Engineer: The target is thiosulfate sulfurtransferase GlpE from Flavobacteriales: MLKLFFYTLLVFLQSPFIQDVNKEEVENLLDKKILILDLRTEKEFMSGNIQGSFNLDFQKSEFIDNLENLDKNNEYMIYCMSGNRSRKASLIMKSLGFKVIYHYKNGYKDWIKD

The starting minibinder is: DDDEDPDEDLSPEEKAEKREYAKEIKEVIIEIIKEEGIDVKNPDNLMLLYHLMKLRMRKVYGGKYSFSLKEVGEIFAA

Predicted structure:
Amino acid sequence: MLKLFFYTLLVFLQSPFIQDVNKEEVENLLDKKILILDLRTEKEFMSGNIQGSFNLDFQKSEFIDNLENLDKNNEYMIYCMSGNRSRKASLIMKSLGFKVIYHYKNGYKDWIKD
Amino acid sequence: DDDEDPDEDLSPEEKAEKREYAKEIKEVIIEIIKEEGIDVKNPDNLMLLYHLMKLRMRKVYGGKYSFSLKEVGEIFAA
């Protein structure tokens, strides 16, 4: 009884978090209602991307404006080519109040390996 | 840029305000670099700095003033 109540309370009070995910975990997430952000340039995105993702270029001056238009209570998975841009973006998104961020830290280069 | 002089239509008061804003941008950039521990020798951190600047200036000034990536890049490179 007490352990179940404590677990339920933790779920309601869940703080924003960033969780690193590998390729297999990304594949499992694709079956869920998550929003996938491709943080690469438009040129990189048009050359190939994770199915169902949309482009939100970290290198554009509008990046913050685009983030502020998003519903921060949704679950997001973010990636770039190799993890550098997406790591920085995850910290910005956490500071903006995004609740759940899955970070595909190995990025698109890992996605296309196999 | 050659096409526009941004000072041409400004009153003396607006010109003074713009100069003070430019000074504040530089100071805020230095503060963010210290607070966040940004490695200025790593050029990949320019866009991170730019985005953090945008957030900070919105909190302080409500989006009233703008700055360019070029301005941040010049201070970052110095």

Analyst: Every structure and every effect on binding here is computed, not measured.

Engineer: Would K54A, in the binder's second helix, change how strongly it binds the target?

Analyst: Yes, it is predicted to bind more weakly, so we keep the starting design. The lysine hydrogen-bonds to the target's S61 backbone, lies against I64 and forms a salt bridge with D65. Alanine is probably too short for any of this, and the mutant has no reliable placement on the target.

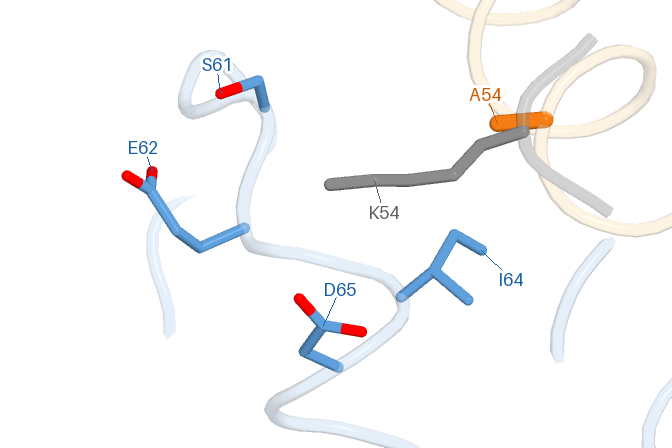
K54A near target S61, I64 and D65, with the old side chain gray, the new one orange and target residues blue. These views use one predicted model apiece and draw its polar contacts as dashes; a bond that most other predictions lack is treated as absent in the text.

Engineer: Does K59R, further along that helix, make this a weaker binder?

Analyst: Not weaker, just about equivalent in the prediction. The lysine has no consistent partner. Arginine hydrogen-bonds to the target's S95 backbone, but binder L55 loses touch with target I64, perhaps cancelling the benefit. K59 stays.

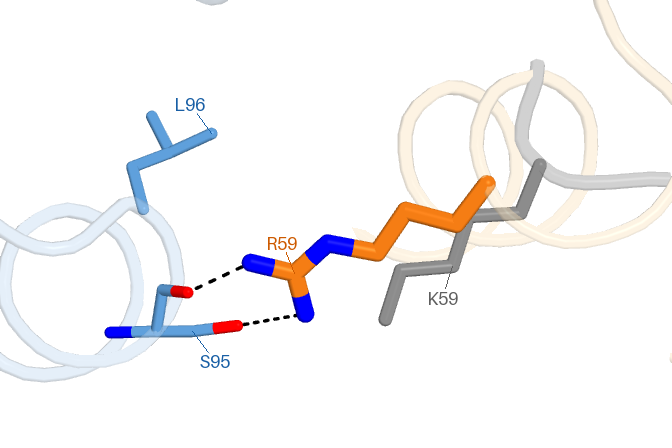
K59R with target S95 and L96.

Engineer: Gain, loss or no change from R56F, also in the second helix?

Analyst: A large predicted gain, making this the best design so far. The arginine has no steady contact, whereas phenylalanine rests against the target's L4, Y7 and T8. In the binder's first helix, E24 now meets target M1 and V28 meets L4 and T8, although binder K54 and L55 come away from I64. Removing a charge beside this largely nonpolar stretch may let the binder settle against it.

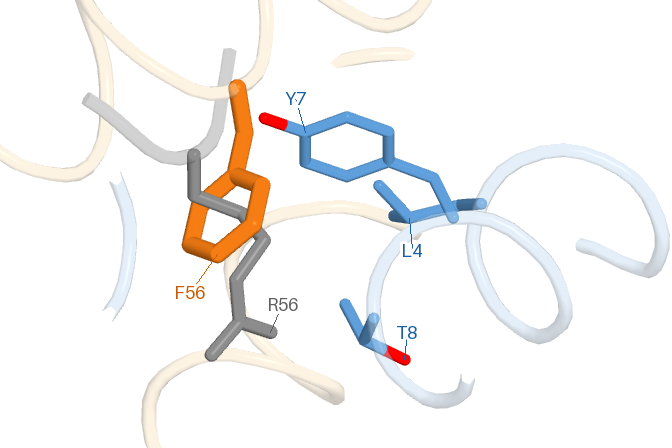
R56F with target L4, Y7 and T8, the old binder laid onto the new pose.

Engineer: Building on R56F, tell me plainly whether L48F in the same helix helps or harms.

Analyst: Neither, really, as modelled, so L48 stays. Leucine nestles against the target's K88 and I92, and phenylalanine does the same while also reaching F58. Elsewhere, binder F56 loses target T8, and binder K59 loses a salt bridge it makes to E68 in the best design so far. The site seems to accept either hydrophobic side chain.

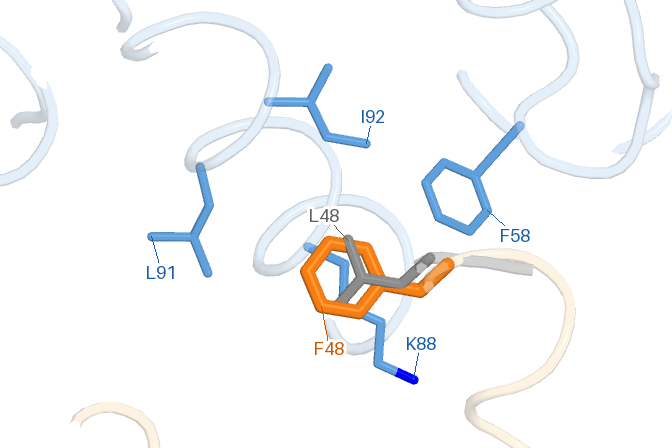
L48F with target F58, K88 and I92.

Engineer: How would you tag K59Q: better, worse or tie?

Analyst: A predicted tie, and it is not kept. Binder K59 now lies along the target's Y7 as well as pairing with E68. Glutamine gives up the salt bridge but stays against Y7 and hydrogen-bonds to it, apparently an even trade.

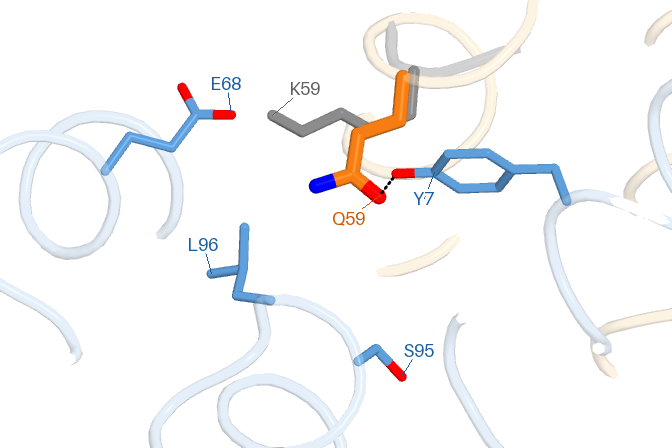
K59Q with target Y7 and E68.

Engineer: Would D44N, near the start of the second helix, leave binding any different?

Analyst: Yes, it is expected to be weaker, so D44 stays. Both residues make a backbone hydrogen bond to the target's K88, so the contacts don't explain the loss. Aspartate's negative charge may be useful near that lysine.

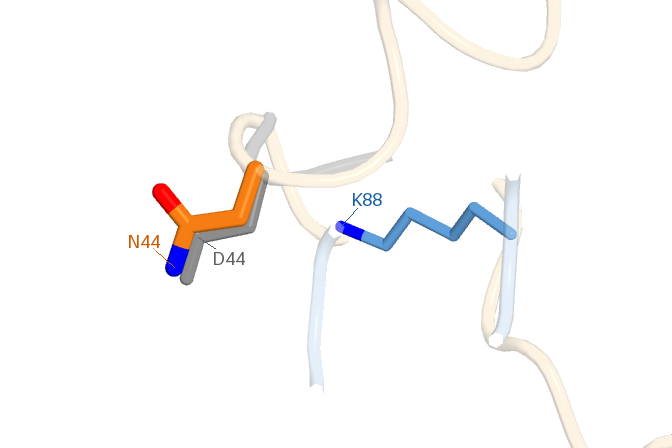
D44N with target K88.

Engineer: I wonder whether E36I, in the first helix, weakens the binder.

Analyst: Yes, the prediction is a weaker binder, and we leave it behind. Glutamate makes a salt bridge and a backbone hydrogen bond with the target's R87, and touches L91. Isoleucine keeps only the L91 contact, which suggests that a greasy side chain cannot make up for the polar attachment to R87.

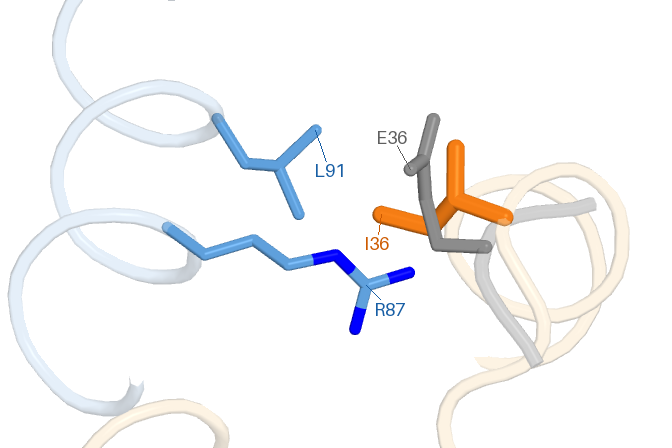
E36I with target R87 and L91.

Engineer: Is E24V, earlier in that helix, a gain, a loss or no change?

Analyst: No real change is predicted, so E24 stays. Glutamate rests on the target's M1 and hydrogen-bonds to its backbone. Valine touches L4 instead, and binder K59 loses its salt bridge to E68. This position seems to tolerate either kind of contact.

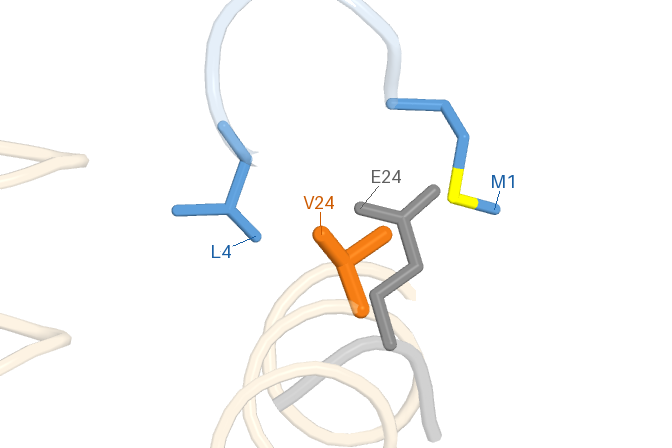
E24V with target M1 and L4.

Engineer: Back in the second helix, does L48R help or harm?

Analyst: It harms predicted binding greatly and is dropped. Leucine sits against the target's K88 and I92, but with arginine no dependable bound arrangement emerges. A positive charge is probably unwelcome beside both a lysine and a hydrophobic surface that accepts leucine or phenylalanine.

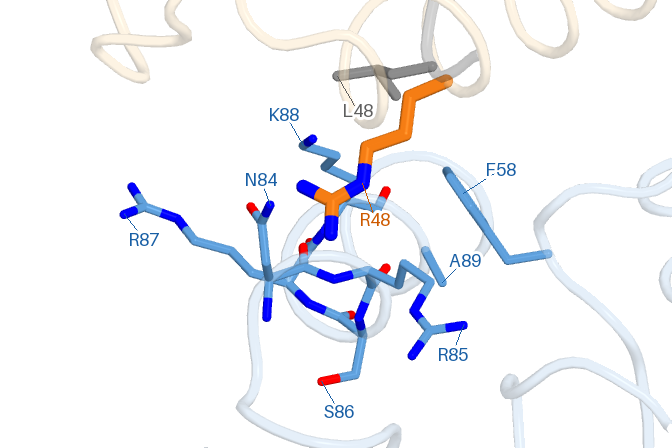
L48R laid onto the earlier design's pose, with target F58, R85, R87 and K88.

Engineer: Better, worse or tie for F56S?

Analyst: A computed tie, so F56 stays. Serine gives up the target's L4, Y7 and T8 and only grazes L10. The binder shifts: its V28 and V60 find target F6 and its I32 finds L10, while its E24 leaves M1 and its V28 leaves L4 and T8. These new contacts may compensate, and the earlier gain may owe as much to removing arginine as to adding a ring.

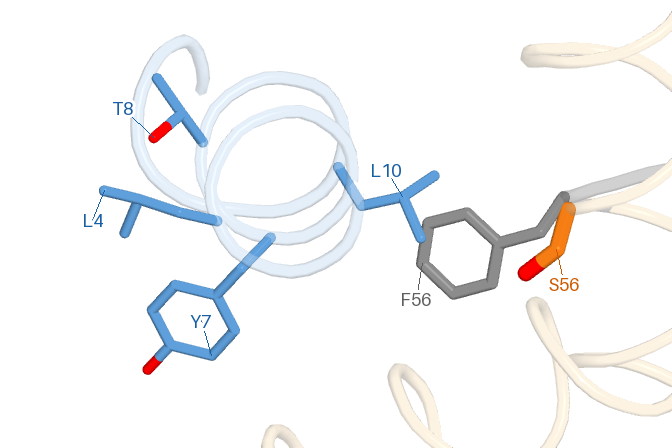
F56S with target L4, Y7, T8 and L10.

Engineer: Would the binder hold the target any differently with D44W?

Analyst: Yes, far more weakly in the prediction, so we keep aspartate. The backbone hydrogen bond to the target's K88 survives, leaving the loss unexplained by contacts. Like asparagine, tryptophan removes the negative charge, and its bulk may add a further cost.

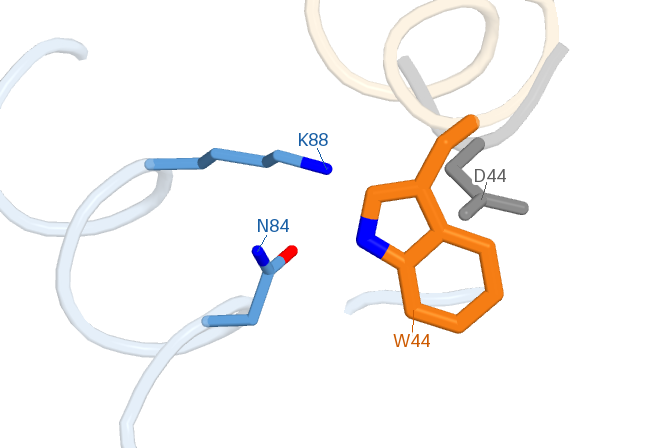
D44W with target N84 and K88.

Engineer: Might H51I, in the middle of the second helix, make it a weaker binder?

Analyst: Yes, a much weaker one is predicted, and H51 stays. Histidine hydrogen-bonds to the target's F58 backbone while fitting among F58, F63, I64 and I92. The mutant has no convincing docked position. Isoleucine is hydrophobic like those neighbours, but offers neither the flat ring nor the hydrogen bond, which probably matter here.

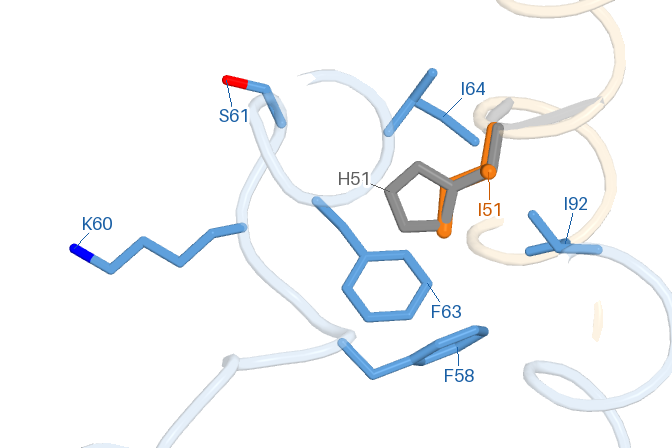
H51I laid onto the earlier design's pose, with target F58, F63, I64 and I92.

Engineer: What about Y61H, later in that helix: gain, loss or no change?

Analyst: Essentially no predicted change, so Y61 stays. Tyrosine only brushes the target's M1 and L4, and histidine has no lasting contact. Binder K59 also lets go of target E68. Position 61 appears to contribute little.

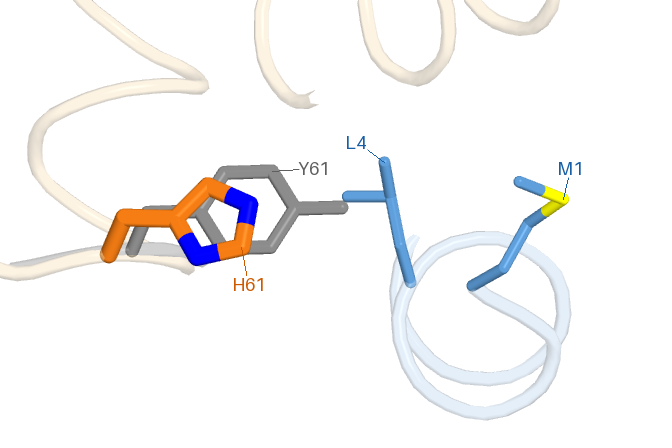
Y61H with target M1 and L4.

Engineer: Plainly, does L55V in the same helix help or harm?

Analyst: It helps predicted binding, and R56F+L55V becomes the best design so far. Leucine touches only the target's L96, whereas valine meets I64, S95 and L96. Binder K54 regains I64 but loses its salt bridge to D65, and binder F56 loses T8. The shorter, branched side chain may let the helix seat more snugly.

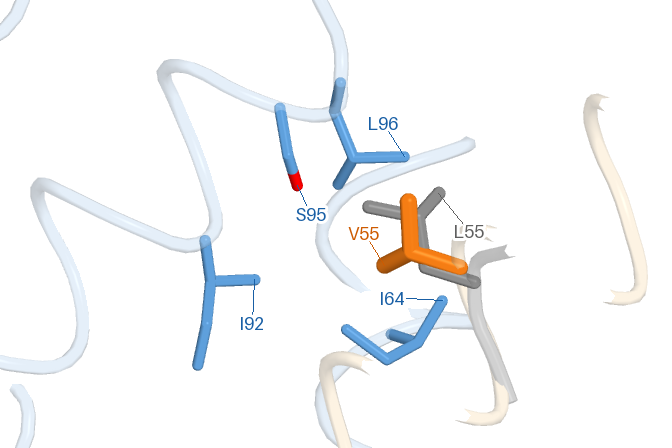
L55V with target I64, S95 and L96.

Engineer: With R56F+L55V in place, is K59R better, worse or a tie?

Analyst: A predicted tie, and it is not kept. Arginine retains lysine's contacts with the target's Y7 and E68, and also touches L96 and hydrogen-bonds to its backbone. However, it approaches the target's positively charged K72, and binder R58 loses its salt bridge to E68. These effects plausibly balance.

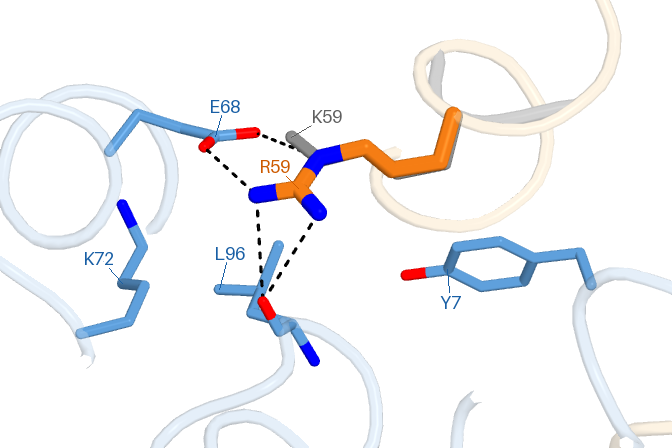
K59R with target Y7, E68, K72 and L96.

Engineer: Would H51E make any difference to binding?

Analyst: Yes, it is predicted to be far weaker, and it is set aside. Histidine's hydrogen bond and fit among the target's F58, F63, I64 and I92 give way to a complex with no trustworthy arrangement. Glutamate would put a charge among nonpolar residues and, like isoleucine, has no side-chain hydrogen to donate to a backbone carbonyl.

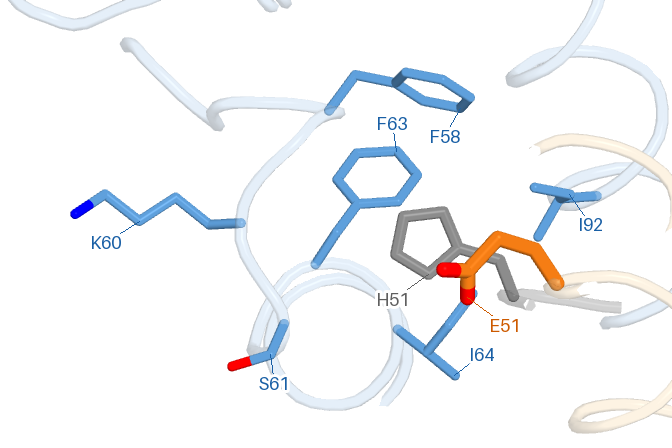
H51E laid onto the earlier design's pose, with target F58, F63, I64 and I92.

Engineer: Which design comes out best overall?

Analyst: R56F+L55V, which has a confidently modelled interface and far better predicted binding than the start: DDDEDPDEDLSPEEKAEKREYAKEIKEVIIEIIKEEGIDVKNPDNLMLLYHLMKVFMRKVYGGKYSFSLKEVGEIFAA

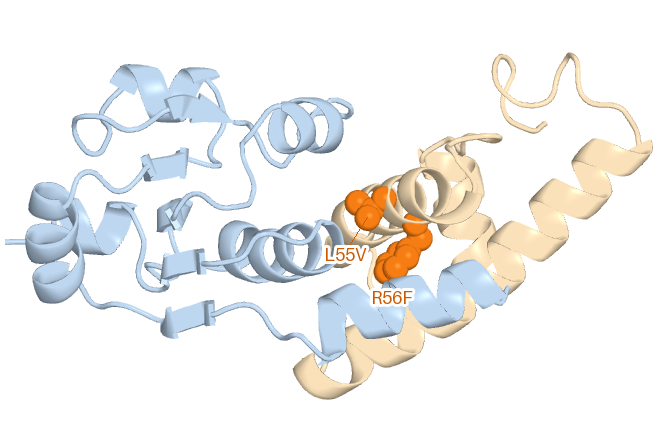
The whole final complex, with the target pale blue, the binder pale orange and the side chains that differ from the start as orange spheres.

Engineer: What does this target want from a binder?

Analyst: The predictions favor an interface carried by the binder's second helix. They favor histidine at 51, combining a ring with a hydrogen bond to the target's F58 backbone, and leucine or phenylalanine at 48, against target K88 and I92. At 55, valine outdoes leucine beside target I64, S95 and L96. Position 56 does better uncharged: phenylalanine covers target L4 and Y7, though serine does about as well in a shifted pose.

Around that core, they favor lysine at binder position 54, reaching target S61 and I64, and acidic residues at 36 and 44, near target R87 and K88. Binder positions 24, 59 and 61 tolerate the substitutions tried, and extra contacts at 59 bring no predicted gain.

The things to avoid in the binder are arginine at 48 or 56, isoleucine or glutamate at 51, alanine at 54, and loss of the acid at 36 or 44, especially for something as bulky as tryptophan at 44.